Client: The target is the phage gp6-like head-tail connector protein.

Target sequence: MEKSVLPLLKARLGISTDVRDPLLNAIISGIGSDCENTYGITLEEGKPEHILFVLDWATWKYQHPEDGTTPRSIQFRLKNLIIGKVGVSNEQSDVG

Starting nanobody, numbered sequentially: EVQLVESGGGLVQPGGSLRLSCAASGFPLDDDKWIHWVRRAPGKGEELVARILVDLDFTYYADSVKGRFTISADISKNTAYLQMNSLRVEDTAVYYCARASRGPGDLTSVDGLDHWGQGTLVTVSS

Backbone model:
């Protein structure tokens, strides 16, 4: 996930140096770990929607380092990713 | 110590309603924990009924209960609920509240439950 997201994240944040790469990779890796451990989601680099999801969440985390909350837009996308694990559902509570 | 205590079971006629409660202690319900209702009918294995992740306001229901049951939580009381409407004889089971610290790989699975309540009996009989 870091290999695909790091260049995009640096471009979005306007970061041209490698000095912050360890921090940015830790943020990206932490998102992947949270997805797998807390939400049961395996993120795939072959899926553009997963790349953009990680990019958007990592951007927010970088810009809000003291904020432990998850933005509503990310929460909705998490719900959609969780639902996608089942394939078909007629009565899920909320998809975004 | 993590504890889950179910209550609200009883005898009800088909078409009736019951609300089950699961009082949690030792952890807050909004601490990235999945809360489940699982049932075991006489002579049968464990069946997932519903699950909630409070942090995302995410709910999931087994096909057998969709549209009839609602899982919810009240964070101020640290209590999860299962509202059961339009009850059927086949809903007769012991209902358990259970917790998982890890998200399931399969939303239909009951694997990975790390703490269980004692269960509450629901009997649906005419």
């Amino acid at each position: 996930m870091e290999k695909s997201v790091l260049p995009l994240l640096k471009a979005r944040l306007g970061i041209s140096t490698d000095v912050r790469d360890p921090l940015l990779n830790a943020i990206i890796s932490g998102i992947g770990s949270d997805c797998e451990n807390t939400y049961g989601i395996t993120l795939e680099e072959g899926k553009p929607e997963h790349i953009l999801f990680v990019l958007d969440w990592a951007t927010w985390k970088y810009q809000h380092p003291e904020d432990g909350t998850t933005p509503r837009s990310i929460q909705f996308r998490l719900k959609n990713l969780i639902i996608g694990k089942v394939g078909v559902s007629n009565e899920q509570s909320d998809v975004g | 110590e993590v504890q889950l205590v179910e209550s609200g079971g009883g005898l009800v006629q088909p078409g009736g309603s019951l609300r089950l409660s699961c009082a949690a202690s030792g952890f807050p319900l909004d601490d990235d924990k999945w809360i489940h209702w699982v049932r075991r009918a006489p002579g049968k294995g464990e069946e997932l009924v519903a699950r909630i992740l409070v942090d995302l306001d995410f709910t999931y229901y087994a096909d057998s209960v969709k549209g009839r049951f609602t899982i919810s939580a009240d964070i101020s009381k640290n209590t999860a609920y299962l509202q059961m409407n339009s009850l059927r004889v086949e809903d007769t089971a012991v209902y358990y509240c259970a917790r998982a610290s890890r998200g399931p790989g399969d939303l239909t699975s009951v694997d990975g439950l790390d703490h269980w309540g004692q269960g509450t009996l629901v009997t649906v009989s005419s």

Consultant: Every structure and binding outcome here comes from prediction, not measurement.

Client: What does F58Q/G103Q/G105E do to the binder?

Consultant: F58 in CDR2 rests against target K79, I82 and I83. In CDR3, G103 hydrogen-bonds backbone to backbone with target N37 and T38, while G105 grazes target G40 and K85. The mutant is predicted to be very harmful, with no reliable binding mode. Losing aromatic packing or crowding the backbone pairing could each explain that.

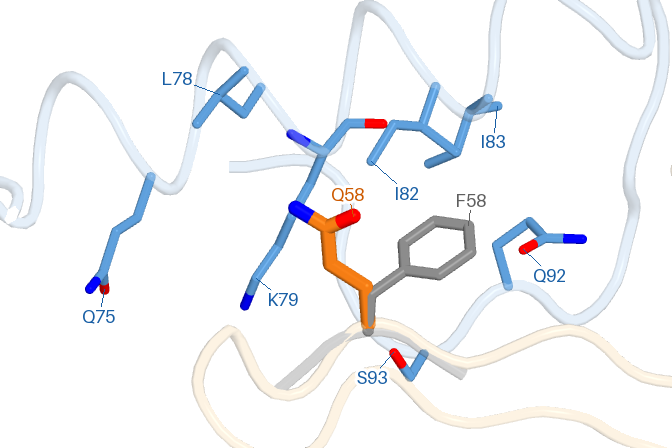
F58Q overlaid on the earlier pose, with the old side chain gray, the new one orange, and target residues including K79, I82 and I83 blue. Only one of the repeated predictions is pictured each time, with dashes for its possible hydrogen bonds; a bond that most other predictions lack is treated as absent in the text.

Client: And D55E/L107S?

Consultant: D55 in CDR2 brushes target Q75, and L107 in CDR3 lies against target I82, K85 and V86. This pair comes out far behind in the prediction and has no dependable placement. Serine may leave a nonpolar patch uncovered, though the mutations are not separated here.

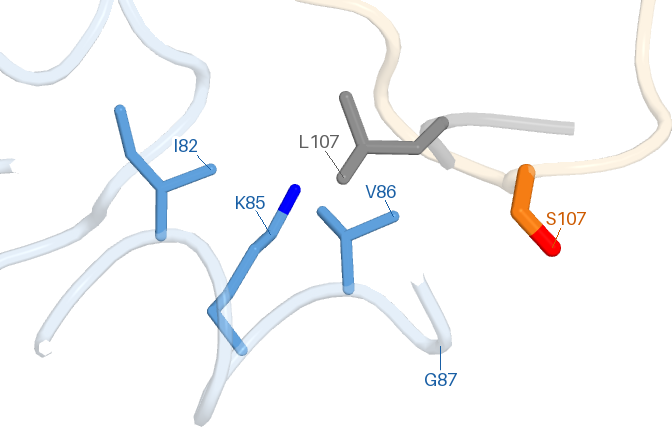
L107S beside target I82, K85 and V86.

Client: What about D55E within D31S/D32S/D55E?

Consultant: In CDR1, D31 has no lasting contact and D32 leans on target T38; D55 skims target Q75. The combination is predicted to be harmless but no better, so the start remains the working design. E55 hydrogen-bonds to target Y39 and makes a backbone hydrogen bond with target Q75, while S32 only grazes target T38 and Y39. Gain and loss may cancel. This also points to L107S as the previous mutant's problem.

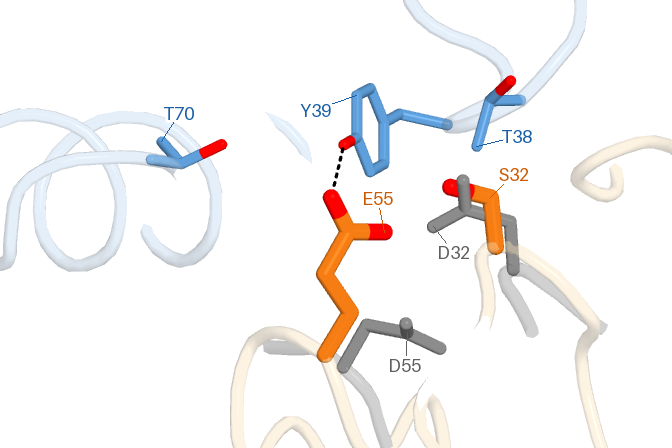
D55E and D32S with target T38, Y39 and T70.

Client: How does L107K fare alone?

Consultant: It replaces the leucine against target I82, K85 and V86, and is expected to reduce affinity sharply. No convincing complex emerges. Lysine probably suits this spot poorly, bringing positive charge to a nonpolar contact beside target K85.

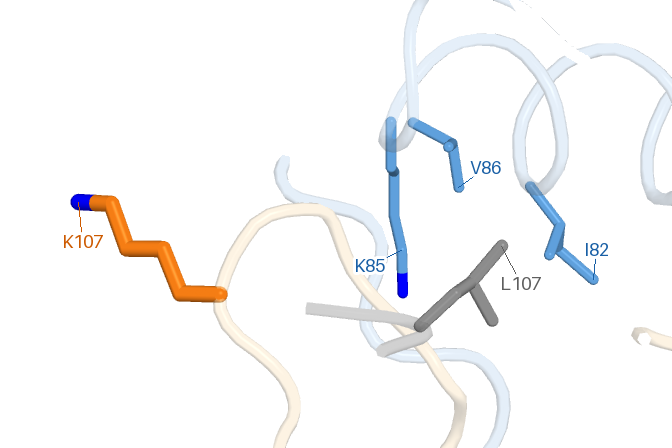
L107K overlaid on the earlier pose near target I82, K85 and V86.

Client: And D32K?

Consultant: This reverses the charge of the CDR1 residue resting on target T38. It is predicted to boost binding, and joins the working design. K32 keeps that contact and adds a salt bridge to target D34, so the likely benefit is a complementary charge near an acidic residue.

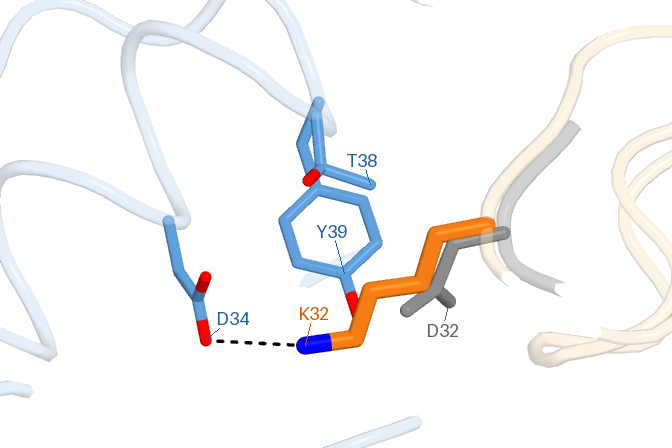
D32K with target D34, T38 and Y39.

Client: What happens with D57Q/G103H?

Consultant: D57 in CDR2 scarcely reaches target K79, while G103 pairs with the backbone of target N37 and T38. The mutant is predicted to diminish binding, and its placement is uncertain. Histidine may obstruct the close approach glycine allows, although D57Q could contribute.

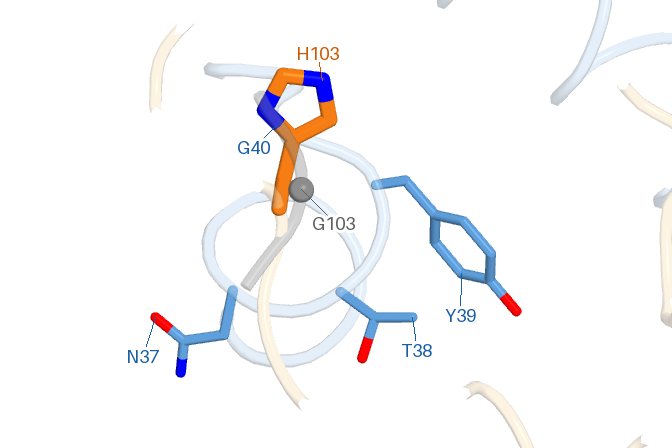
G103H beside target N37, T38, Y39 and G40.

Client: How about D57T/R102G/L107I?

Consultant: D57 brushes target K79, R102 in CDR3 lies against target N37 and hydrogen-bonds to it, and L107 now rests on target I82 alone. These mutations are predicted to be severely damaging together, leaving no trustworthy pose. Glycine removes the arginine's bonding groups, and isoleucine's earlier branch may fit differently, but neither can be singled out.

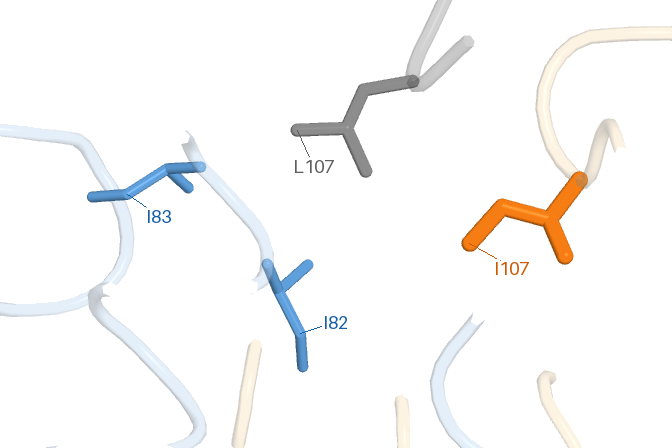
L107I overlaid on the earlier pose by target I82 and I83.

Client: What does W34L do?

Consultant: Binder W34, in CDR1, hydrogen-bonds to the backbone of target T38 and presses against target I82. Leucine is expected to reduce affinity greatly, and no clear binding mode remains. It is hydrophobic but lacks the broad ring and its NH donor, which probably both matter here.

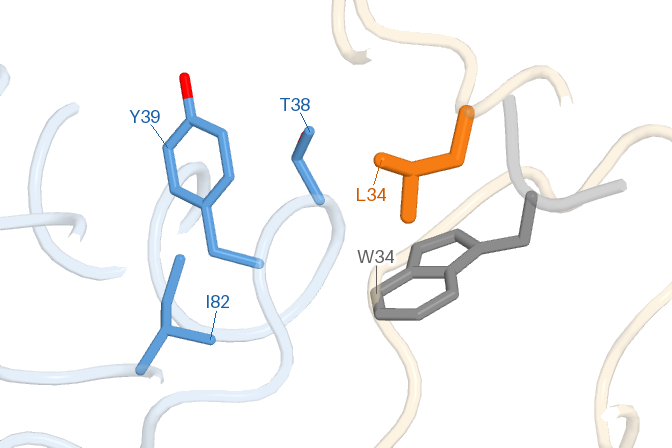
W34L with target T38, Y39 and I82.

Client: And F58D/L107M?

Consultant: F58 covers target K79, I82 and I83, and L107 also meets I82. In the prediction this mutant falls far behind, without a settled pose. Aspartate might seem a partner for target K79, but it likely cannot replace a ring over two isoleucines. Methionine's share is unknown.

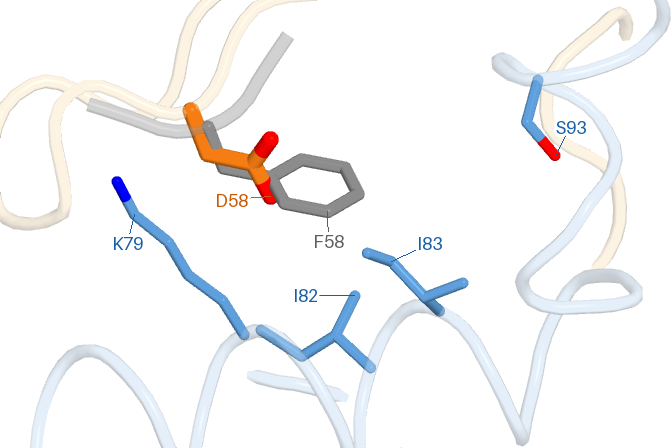
F58D near target K79, I82 and I83.

Client: What about D55N/L56H/L107I?

Consultant: L56 in CDR2 nestles among target Y39, Q75, L78 and K79, with a backbone hydrogen bond to K79. D55 grazes target Q75, and L107 contacts target I82. The set is predicted to be highly harmful, and cannot be placed reliably. Polar histidine may suit leucine's niche badly, though L107I also appears in an earlier losing mutant.

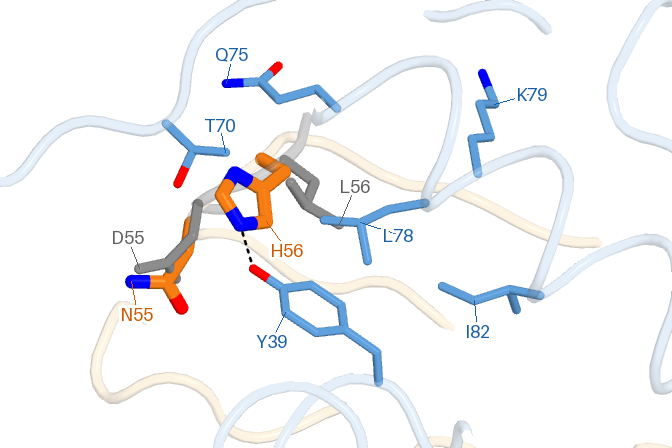
L56H and D55N among target Y39, Q75, L78 and K79.

Client: How does G103L fare?

Consultant: It changes the CDR3 glycine paired with the backbone of target N37 and T38, and is predicted to be damaging. Leucine only skims target T38, Y39, G40, I82 and K85. The backbone pairing disappears, as does binder R102's hydrogen bond to target N37. A bulky side chain seems to push the loop away, consistent with the glutamine and histidine mutants.

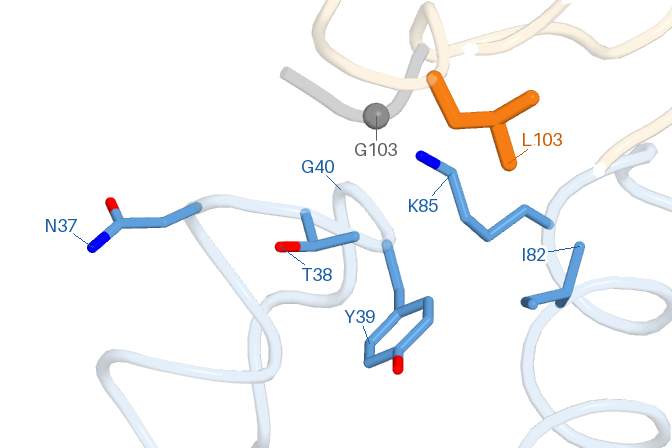
G103L with target N37, T38, Y39, G40, I82 and K85.

Client: And D55E/G105K?

Consultant: D55 just reaches target Q75, and G105 now has no steady partner. The pair is expected to enhance affinity, so both join D32K in the working design. E55 lies against target Y39 and hydrogen-bonds to it. K105 forms a salt bridge with target E36 and a hydrogen bond to target T42, while R102 loses its packing against target N37 but keeps the hydrogen bond. Longer side chains apparently reach new partners, though the credit cannot be divided.

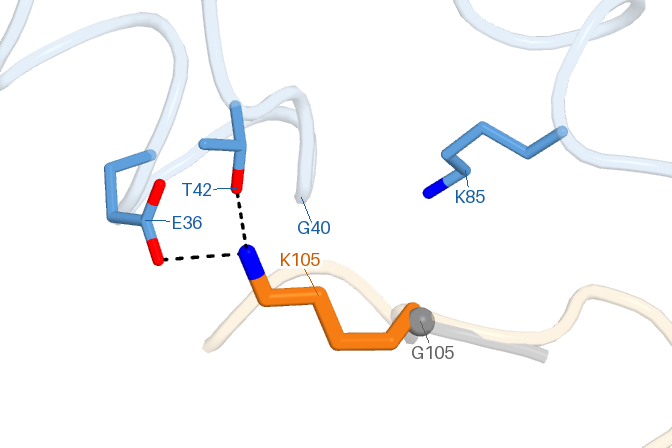
G105K beside target E36, G40, T42 and K85.

Client: What does L53S/P104D/K105Y do?

Consultant: L53 in CDR2 sits against target Y39, P104 in CDR3 makes a backbone hydrogen bond to target K85, and K105 engages target E36 and T42. This is predicted to diminish binding drastically, with no credible pose. Lost packing, a looser loop and a missing salt bridge are all plausible causes.

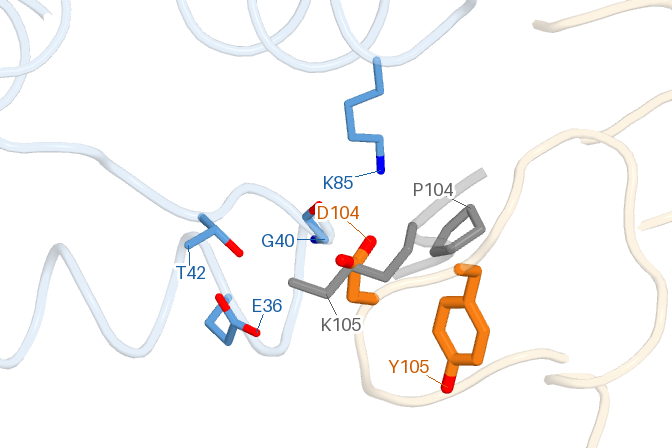
K105Y and P104D overlaid on the earlier pose near target E36, T42 and K85.

Client: And E55Y/P104D/K105D?

Consultant: E55 bonds to target Y39, P104 to target K85, and K105 to target E36 and T42. The prediction puts this mutant far behind and leaves its contacts unresolved. Two new acids near target E36 may be repelled, and tyrosine may not reproduce glutamate's bond.

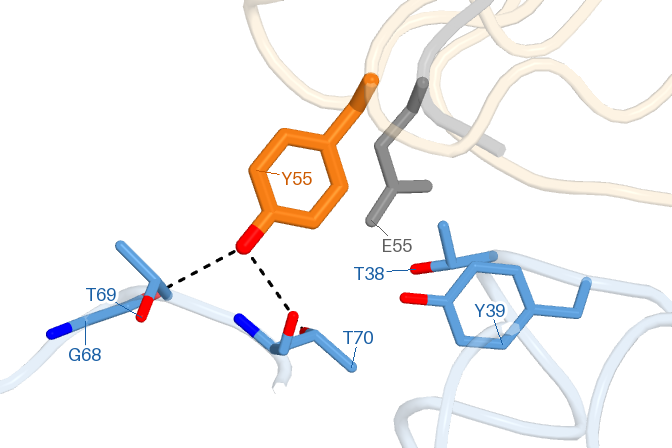
E55Y with target T38, Y39 and T70.

Client: How about D57Y/S101D?

Consultant: Both positions are peripheral: D57 brushes target K79, and S101 in CDR3 brushes target N37. The pair is predicted to be tolerated without gain, so the working design stands. Both light contacts persist, and Y57 also grazes target D94 and V95, presumably too faintly to matter.

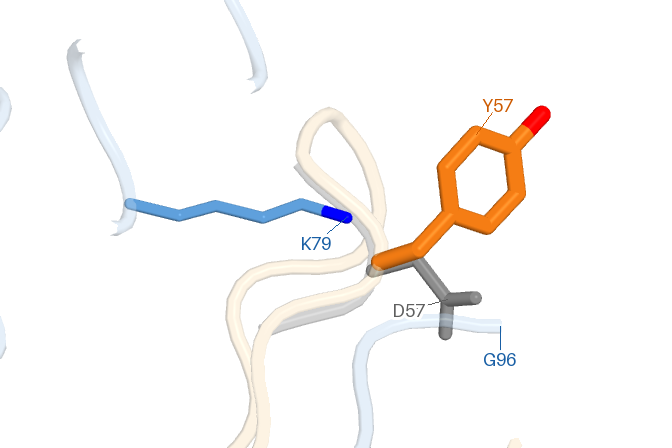
D57Y near target K79 and G96.

Client: What happens with K32D/L53I/E55D?

Consultant: K32 now rests on target T38 without its earlier salt bridge. L53 and E55 both lie against target Y39, with E55 hydrogen-bonding to it. The mutant comes out behind in the prediction. D32 and I53 keep their predecessors' packing, but D55 loses target Y39 and merely grazes target Q75. The shorter acid is a likely cause, perhaps along with restoring negative charge near target D34.

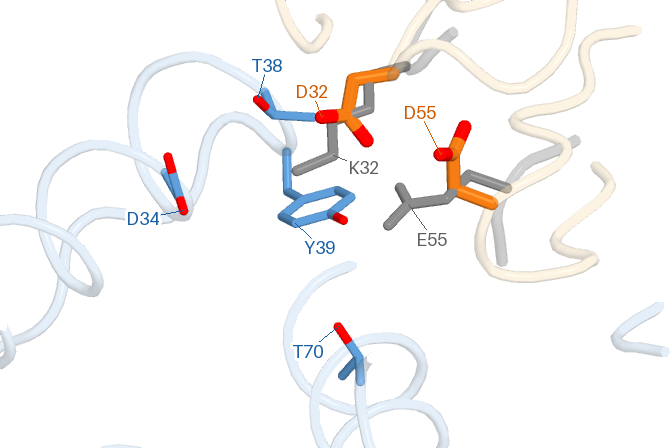
K32D and E55D with target D34, T38, Y39 and T70.

Client: And W34T/K105W/T108Q?

Consultant: W34 holds target T38 and I82, K105 engages target E36 and T42, and T108 in CDR3 has no consistent contact. The combination is predicted to be very damaging, and gives no reliable complex. As with W34L, losing the ring probably hurts, here alongside the loss of lysine's charge.

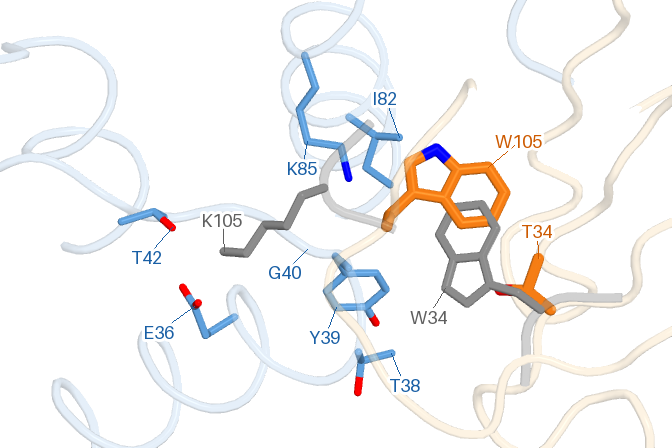
K105W and W34T overlaid on the earlier pose near target E36, T38, T42 and I82.

Client: What about L53Y/R102S?

Consultant: L53 touches target Y39, and R102 hydrogen-bonds to target N37. Together the mutations are expected to reduce affinity steeply, and the pose is uncertain. Tyrosine may be too large for the space, or serine too short to reach its partner.

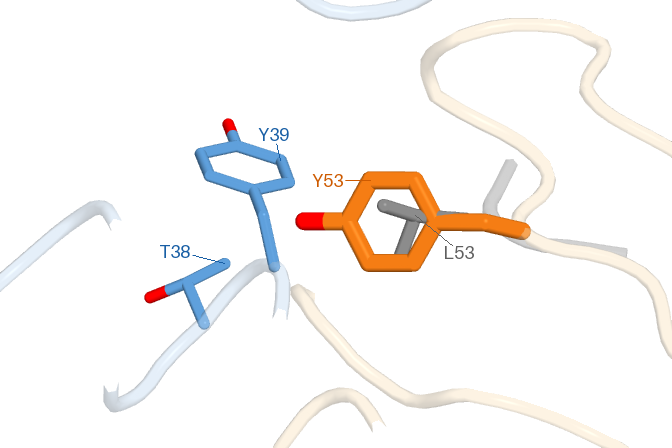
L53Y beside target T38 and Y39.

Client: How does D31P/L53I/A100S fare?

Consultant: D31 in CDR1 and A100 in CDR3 have no stable target contacts, while L53 meets target Y39. The mutant is predicted to be advantageous and becomes the working design. I53 keeps that packing, and P31 and S100 gain no steady partner. Elsewhere, binder E55 adds a hydrogen bond to target T70, and binder K32 stops packing against target T38. The mutated residues' contacts do not explain the gain; a shift in loop shape might.

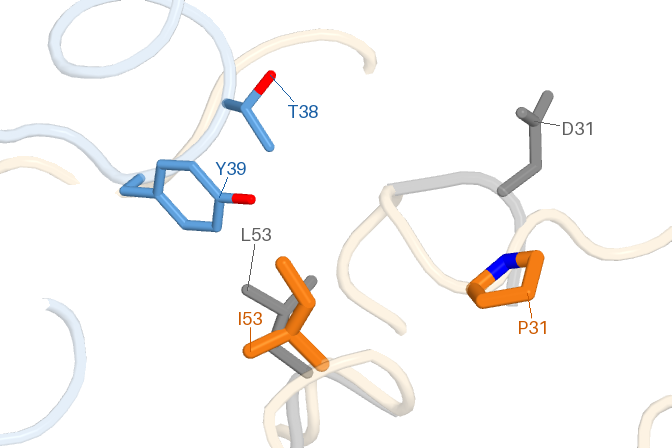
L53I and D31P with target T38 and Y39.

Client: Which design is best overall?

Consultant: The one carrying D31P/D32K/L53I/D55E/A100S/G105K. It comes out far ahead of the start in the prediction, with a confidently modelled interface.

Final sequence: EVQLVESGGGLVQPGGSLRLSCAASGFPLDPKKWIHWVRRAPGKGEELVARIIVELDFTYYADSVKGRFTISADISKNTAYLQMNSLRVEDTAVYYCARSSRGPKDLTSVDGLDHWGQGTLVTVSS

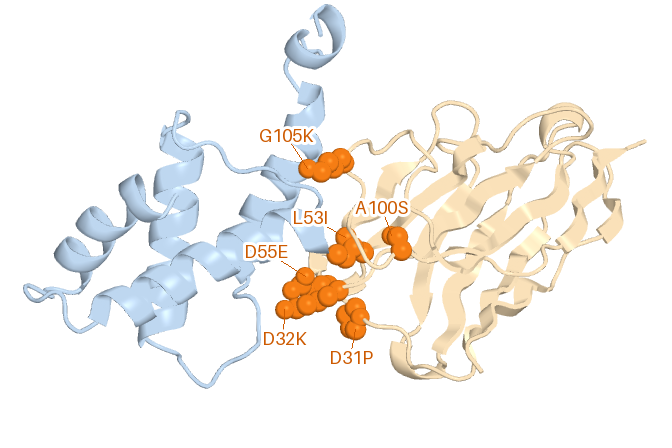
The whole final complex, with the target pale blue, the binder pale orange and side chains that differ from the start as orange spheres.

Client: So what does this target want from a binder?

Consultant: The predictions favor a hydrophobic core over target Y39, L78, K79, I82 and I83. The binder supplies it through aromatic W34 and F58, leucines at 56 and 107, and isoleucine or leucine at 53, with W34 also bonding to the backbone of target T38. In CDR3, they favor glycine at 103 for backbone pairing with target N37, flanked by R102 bonding to that same residue and P104 to target K85.

Around that core, they favor long, complementary side chains: glutamate at 55 for target Y39 and T70, lysine at 105 for target E36 and T42, and lysine at 32 near target D34, although that salt bridge does not persist. Binder positions 31, 57 and 101 appear more permissive.

Single mutations argue against shrinking W34, charging L107 or adding bulk at G103. Less directly, the combined mutants argue against polar replacements for L56 or F58, shortening R102, and acids at binder positions 104 and 105.